# A nanobody against ribosome-binding factor A

The target was ribosome-binding factor A from an unclassified Candidatus Omnitrophota bacterium, a member of a family that helps the small ribosomal subunit mature. Its site combined helical surface with short stretches of strand and loop, mixing exposed hydrophobic side chains with polar ones.

Target sequence: MGRIDRVNQEVKKEVSRVIFQELSDPRLSLVTITSVDVSRDLRNAKIKFSVLGEEKQIQAAQNALNSARGLIRKFVGKNVRMRYTPEINFEYDQSLASSARIDQTLQEIDDERQEDHSGNKEE

Starting nanobody (VHH): QVQLQESGGGLVQAGGSLRLSCVASGRIDSRWAEVWFRQAPGKERKFVAAIRLGVITLAESVKGRFTISRDNAKNTVHLQMNSLKPEDTAVYYCHSLNQEYNLDYWGKGTQVTVSS

Predicted complex (target, then binder):
């Protein structure tokens, strides 16, 4: 796993944490962060999200994320070790707007998510 | 880990009601999103309703007719379906999602058939 892949994973984890632990905006209640792509110069981060819902929920989530961008960036800069904190831009994940992606990855998610969950276990 | 079992499906006449239940056998709480999807034959699985921490979202096609609720003590989510129409005919799937850890689970589905 390369350096930028570790940065992407750390930013994804922190953004997800901030959305669910630090923000109380109900428009974000059903949002999932699906990917993070930090540029090689660390100046920009493209963060993709999905939303459980229809177009109205997608637009509301996009607006809420845009409004919280500064606060989210502040937490990322505080809690992710990088020389510079990238500008954060949120984009709806159009590649899997349907539930079809969820169905196709159920087996893989079961294995991988249990390992990710177990990676923080006390054993 | 978490297993979801749907129940309450069946055959009902248009205008009737059904109540679907989804029981979880594992560790989930109100911070998990609980979701219903449905899939008509030959079509994509479509969002119906979701609840997380008391925040509810309904698809426009079911607004005013369906309600979703959660019984934390019984680890159960309900979908109350009123004023059913033939276009509500589908397999209904329960879905539980922990967005913080990217964990999700699906039930096997329960058939709802609405006859005219």
């Amino acid at each position: 796993m390369g350096r930028i892949d570790r940065v992407n994973q750390e930013v994804k984890k922190e953004v997800s944490r901030v959305i669910f632990q630090e923000l109380s905006d109900p428009r974000l209640s059903l949002v999932t962060i699906t990917s993070v792509d930090v540029s090689r110069d660390l100046r920009n981060a493209k963060i993709k999200f999905s939303v459980l819902g229809e177009e109205k929920q997608i637009q509301a989530a996009q607006n809420a994320l845009n409004s919280a961008r500064g606060l989210i960036r502040k937490f990322v800069g505080k809690n992710v070790r990088m020389r510079y904190t990238p500008e954060i831009n949120f984009e709806y994940d159009q590649s899997l707007a349907s539930s079809a992606r969820i169905d196709q990855t159920l087996q893989e998610i079961d294995d991988e998510r249990q390992e990710d969950h177990s990676g923080n276990k006390e054993e | 880990q978490v297993q979801l079992q749907e129940s309450g499906g069946g055959l009902v006449q248009a205008g009737g009601s059904l109540r679907l239940s989804c029981v979880a056998s594992g560790r989930i709480d109100s911070r998990w999103a609980e979701v219903w999807f449905r899939q008509a034959p030959g079509k994509e699985r479509k969002f119906v309703a979701a609840i997380r921490l008391g925040v509810i979202t309904l698809a426009e096609s079911v607004k005013g007719r369906f309600t979703i609720s959660r019984d934390n003590a019984k680890n159960t989510v309900h979908l109350q379906m009123n004023s059913l129409k033939p276009e509500d005919t589908a397999v209904y799937y329960c879905h539980s999602l922990n967005q913080e850890y990217n964990l999700d689970y699906w039930g096997k589905g329960t058939q709802v058939t609405v006859s005219s």

Numbering runs sequentially along each chain, not by an antibody scheme. All structures and binding effects described here were inferred by computation, and none was observed experimentally.

At the outset, the binder's framework residues F37 and F47 lay against target L52, while its CDR2 and CDR3 loops approached target F20 and L30. Every mutation was in the binder, and each mutant was made from and compared with the baseline, the best design up to that point.

## The loops around target F20 and L30

Q99P, in CDR3, came out ahead in the prediction and became the baseline. The glutamine had touched target F20, L30 and V31 and hydrogen-bonded to the backbone of S29, L30 and V31. Proline kept only the F20 contact, and as the binder resettled, its W106 left target L106. Lost contacts do not explain a gain, but proline may have stiffened the loop in a useful shape.

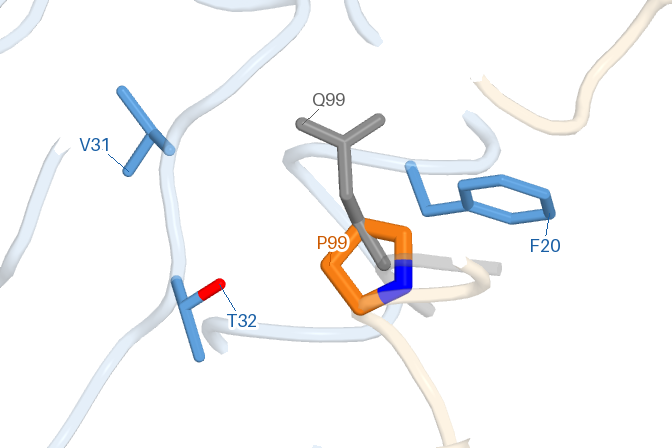
Q99P near target F20, V31 and T32, with the old binder overlaid on the new pose, the old side chain gray, the new one orange and target residues blue. Dashes in these pictures mark polar contacts in a single prediction; the text counts only contacts that most of the models share.

The mutant carrying V55I in CDR2 and E100H in CDR3 was expected to be a much weaker binder. V55 had rested on target P26, while E100 lay along target R17, F20 and Q21, hydrogen-bonding to the last. The mutant could not be placed reliably, and neither mutation could be blamed alone.

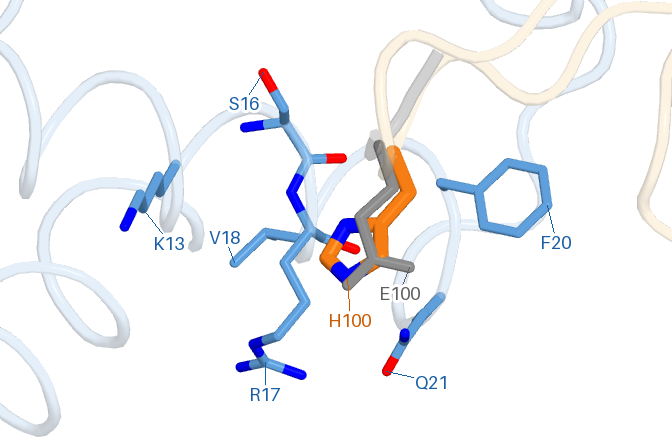
E100H overlaid on the earlier pose, near target R17, F20 and Q21.

A33V, in CDR1, fell far behind in the prediction. The alanine had only grazed target L30, and with valine no dependable complex emerged. Two extra methyl groups may have crowded the interface or the binder's own loops.

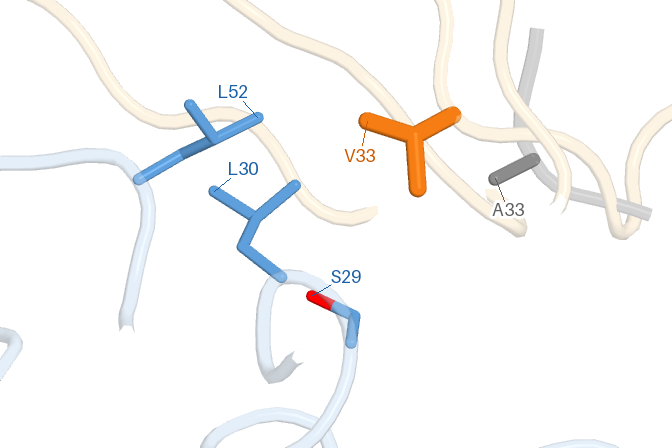
A33V beside target S29, L30 and L52.

L103I, in CDR3, was expected to be a stronger binder and was carried forward. The leucine had no consistent target contact, and isoleucine merely brushed target K121. However, the binder moved, bringing its N102 against target T32 and its E44 into a salt bridge with target R101. The benefit was probably indirect, with the β-branched residue altering how CDR3 sat.

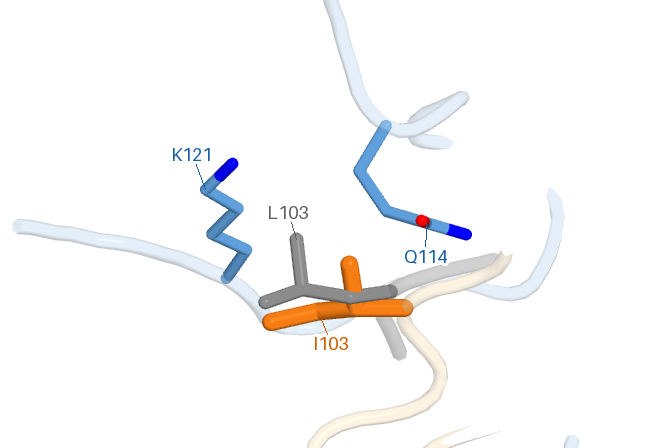
L103I near target Q114 and K121, with the old binder overlaid on the new pose.

The CDR2 pair V55T and T57V came out ahead in the prediction, and both entered the baseline. Binder position 55 moved from target P26 to S29. At position 57, valine retained the threonine's contact with target Q57 and added L30, a natural partner for a methyl group replacing a hydroxyl. Binder R52 gained a hydrogen bond to target S29, although the salt bridge from binder E44 disappeared.

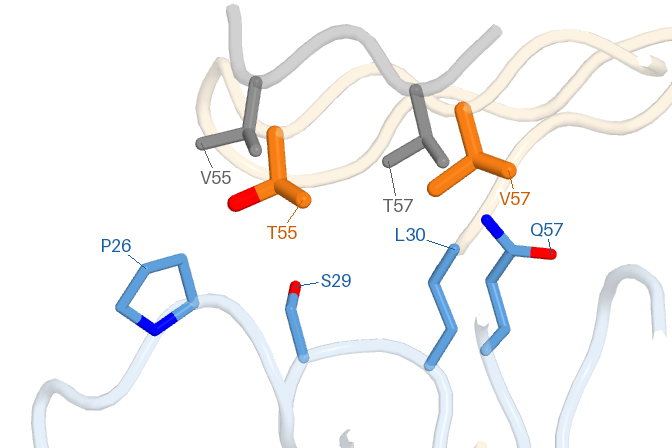
V55T and T57V with target P26, S29, L30 and Q57.

The reversion P99Q was expected to be a weaker binder. Glutamine again reached target L30 and the backbone of S29, L30 and V31, but binder N102 came away from target T32. The extra hydrogen bonds apparently did not make up for the loop shape that proline provided.

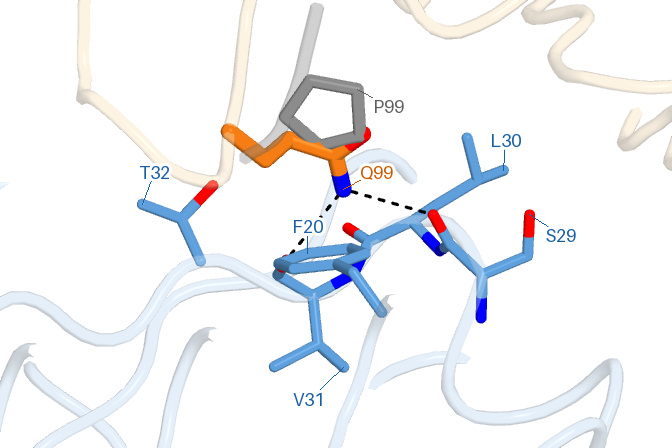
P99Q with target F20, S29, L30, V31 and T32.

## The target's S16–Q21 helix and S29 region

Together, T55H and E100I came out far behind in the prediction. Histidine spanned target P26 and S29, while isoleucine kept F20 but gave up the glutamate's contact with S16 and hydrogen bond to Q21. Binder R52 lost target S29 and L30, and binder N102 traded target T32 for a backbone hydrogen bond to I33. Either mutation could have driven this rearrangement.

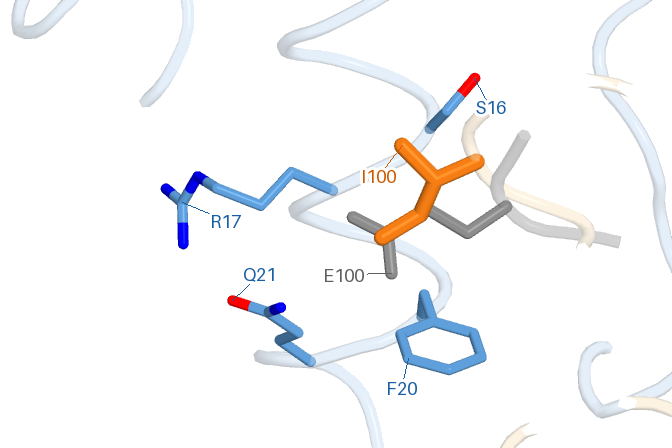
E100I facing target S16, R17, F20 and Q21.

R52H, in CDR2, was expected to be a much weaker binder. Like arginine, histidine touched target F20 and L30, and it hydrogen-bonded to S29 through both side-chain and backbone atoms. These contacts did not explain the loss, though arginine's reach or charge may have mattered.

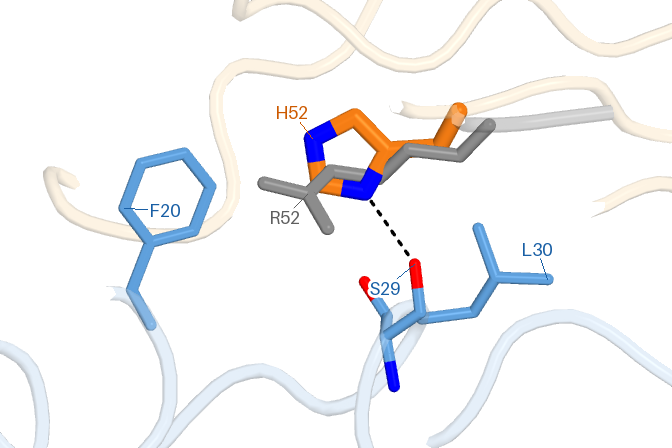
R52H with target F20, S29 and L30.

A33V, repeated on the newer baseline, again finished far behind in the prediction. The alanine now lightly touched target L30 and L52, and valine once more yielded no trustworthy model. The repetition suggested that this position had little room to spare.

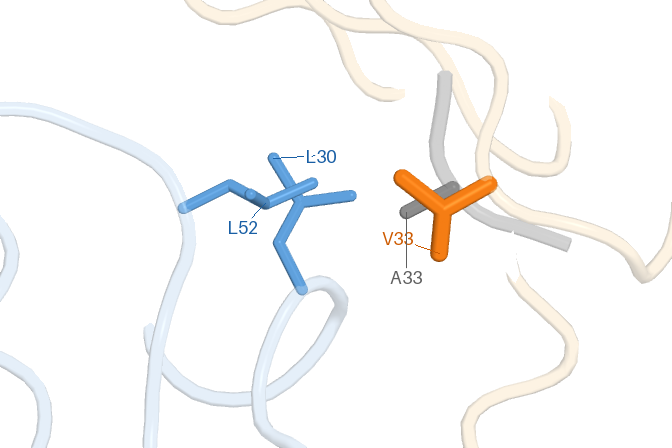
A33V beside target L30 and L52.

The single mutant E100T was expected to bind much more weakly. Glutamate had lain against target S16 and F20 and bonded to Q21, whereas threonine only skimmed S16, R17 and F20. Binder R52 lost its bond to target S29, binder N102 left target T32, and binder E60 approached the like charge of target E54. Threonine was probably too short to brace the loop against the helix.

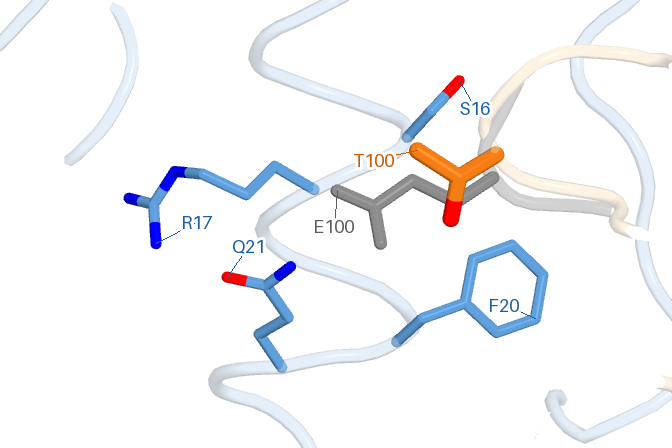
E100T facing target S16, R17, F20 and Q21.

With R52Y, the prediction put the mutant far behind. No reliable arrangement replaced the one in which arginine met target F20, S29 and L30. A rigid aromatic ring may have been unable to follow the path of the flexible, charged chain.

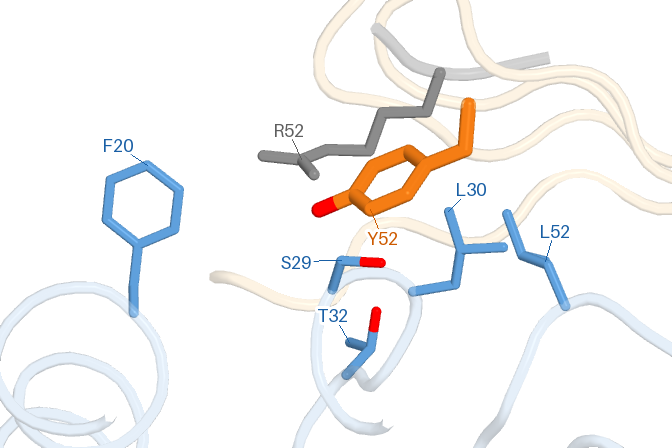
R52Y near target F20, S29, L30, T32 and L52.

Combining T55N and A59Y in CDR2 gave what was expected to be a much weaker binder. Asparagine touched target P26 instead of S29, and tyrosine pressed against target E54, which alanine had scarcely reached. Binder P99 gained target T32, but binder N102 lost it, R52 lost its bond to target S29, and L97 left target L52. The binder seemed to have been displaced, though by which mutation was unclear.

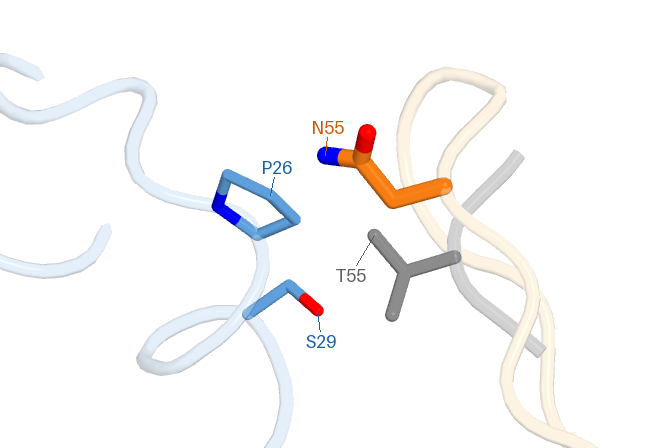
T55N near target P26 and S29.

T55V came out about level in the prediction, so threonine stayed. The similarly shaped valine kept target S29 and added P26, which suggested that the hydroxyl was dispensable. This also pointed to T57V as the source of the earlier CDR2 gain.

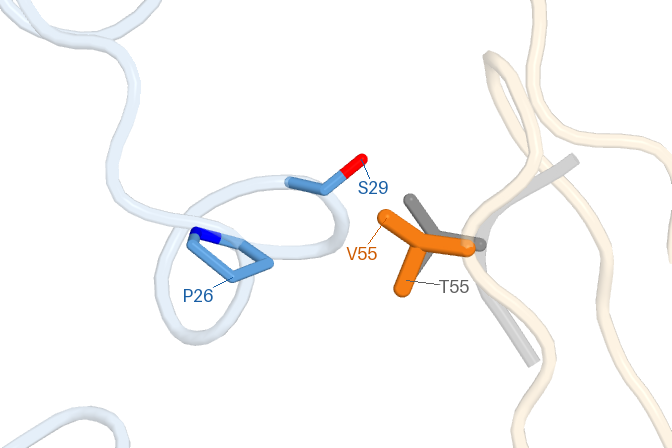
T55V near target P26 and S29.

## The center and margins of the contact surface

Y101F, in CDR3, was expected to bind about as well as the baseline and was not retained. Neither ring made lasting contact with the target, although binder E100 settled closer to target Q21. The tyrosine hydroxyl appeared to contribute little.

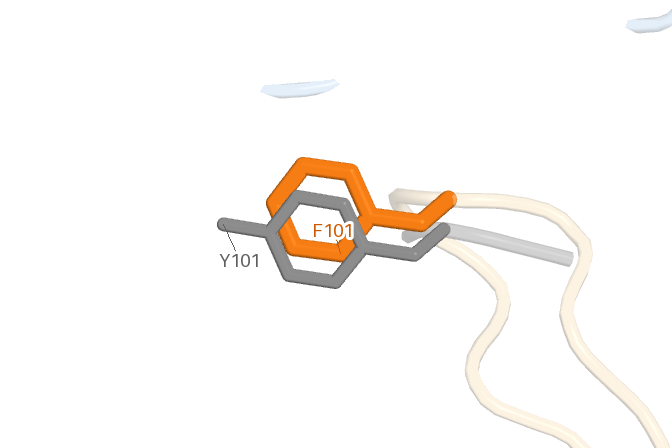
Y101F, with no target residue close enough to be drawn.

R52I came out far behind in the prediction and could not be positioned with confidence. Isoleucine might have suited target F20 and L30 chemically, but its side chain could not hydrogen-bond to S29. Like histidine and tyrosine, it lacked arginine's combination of length, flexibility and full positive charge.

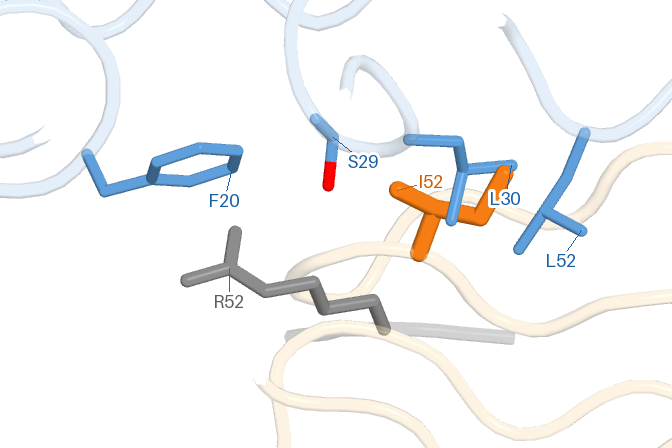
R52I overlaid on the earlier pose, near target F20, S29, L30 and L52.

P99I was expected to be a far weaker binder. Isoleucine added target L30 and T32 to proline's contact with F20. Elsewhere, binder A50 left target L30, L97 left target L52, and R52 lost its bond to target S29. The larger side chain seemed to win its contacts at its neighbors' expense.

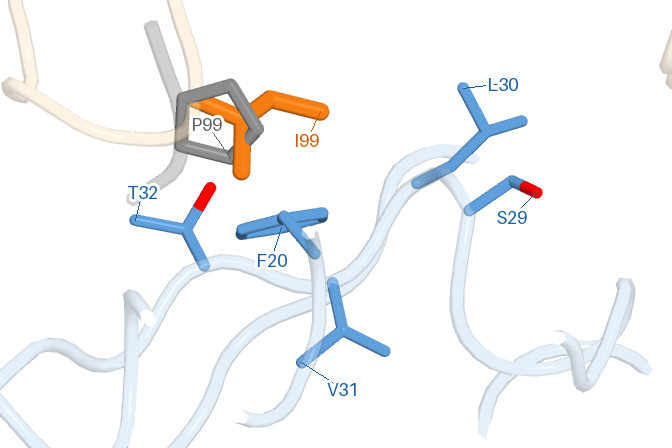
P99I with target F20, S29, L30, V31 and T32.

P99Y also ended far behind in the prediction. Tyrosine spread over target F20, L30, V31 and T32 and bonded to the L30 backbone. Binder R52 lost its bond to target S29, while binder L97 and E100 left target L52 and S16, respectively. As with glutamine and isoleucine, touching more of the target apparently could not replace proline's compact, constrained ring.

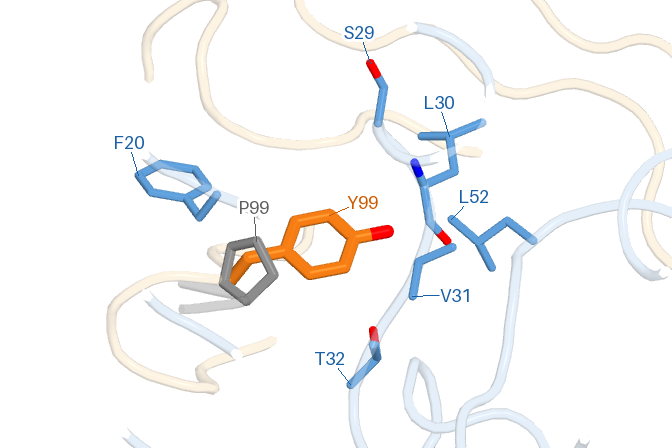
P99Y with target F20, L30, V31, T32 and L52.

The double mutant L53K and E100R drew roughly even in the prediction, leaving the baseline unchanged. CDR2 position 53 had no persistent target contact with either residue. Arginine at 100 lay along target R17 and F20, without the glutamate's contacts to S16 and Q21. Unless the lysine masked a loss, length mattered more here than negative charge or the Q21 hydrogen bond.

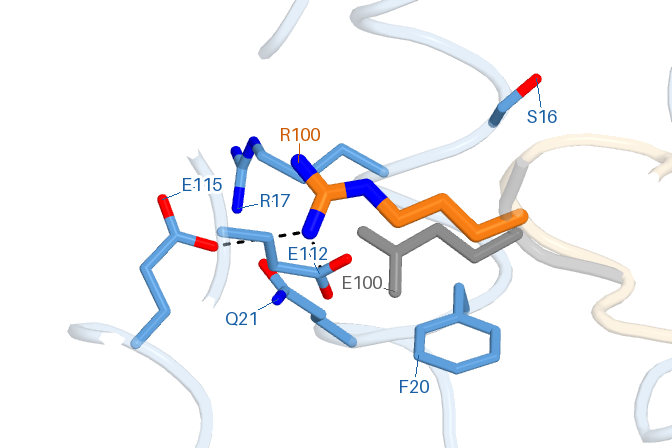
E100R near target R17, F20, Q21, E112 and E115, with the old binder overlaid on the new pose.

I28L in CDR1 with L58Y in CDR2 was expected to be a stronger binder, and both mutations were kept. Position 28 stayed clear of the target, and position 58 went from no regular contact to a glancing one with target E54. As the binder adjusted, its T55 gained target L30 and its A50 lost it. These small changes did not clearly explain the gain, and neither mutation could be credited alone.

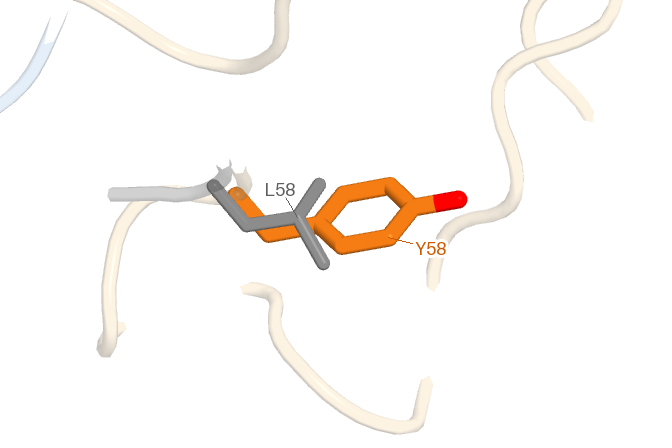
L58Y, with no target residue close enough to be drawn.

## The assembled interface

This last mutant was the best overall, carrying I28L, V55T, T57V, L58Y, Q99P and L103I. It came out far ahead of the starting design in the prediction, with a confidently modelled interface.

Final nanobody: QVQLQESGGGLVQAGGSLRLSCVASGRLDSRWAEVWFRQAPGKERKFVAAIRLGTIVYAESVKGRFTISRDNAKNTVHLQMNSLKPEDTAVYYCHSLNPEYNIDYWGKGTQVTVSS

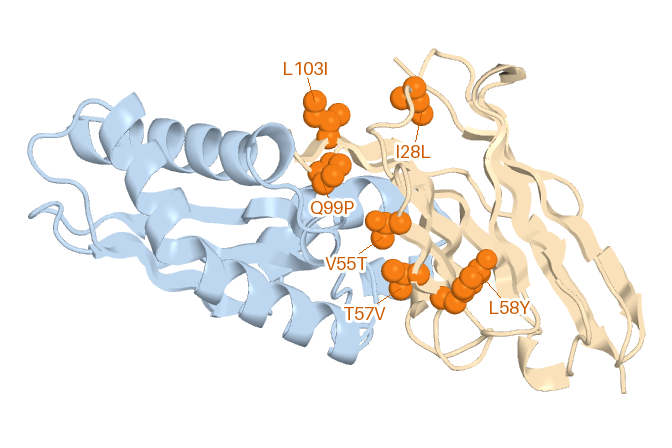
The final complex, with the target pale blue, the binder pale orange and side chains that differ from the start as orange spheres.

The predictions favored hydrophobic cover for three target residues. Target L52 was met by binder V35, F37, F47 and L97, target L30 by binder R52, T55 and V57, and target F20 by binder R52, P99 and E100. Polar contacts bordered this surface: binder R52 bonded to target S29, E100 to target Q21, and E60 to target E54 and K56, the last through a salt bridge. Binder N102 rested against target T32.

Among the binder residues tried, the predictions favored arginine at 52, proline at 99, alanine at 33, valine at 57 and isoleucine at 103. Position 55 accepted a small β-branched residue, and position 100 appeared to need a long, flexible side chain. The predictions disfavored replacing R52, enlarging A33, shortening E100 to threonine, or exchanging P99 for a residue that made more contacts itself while loosening those of its neighbors.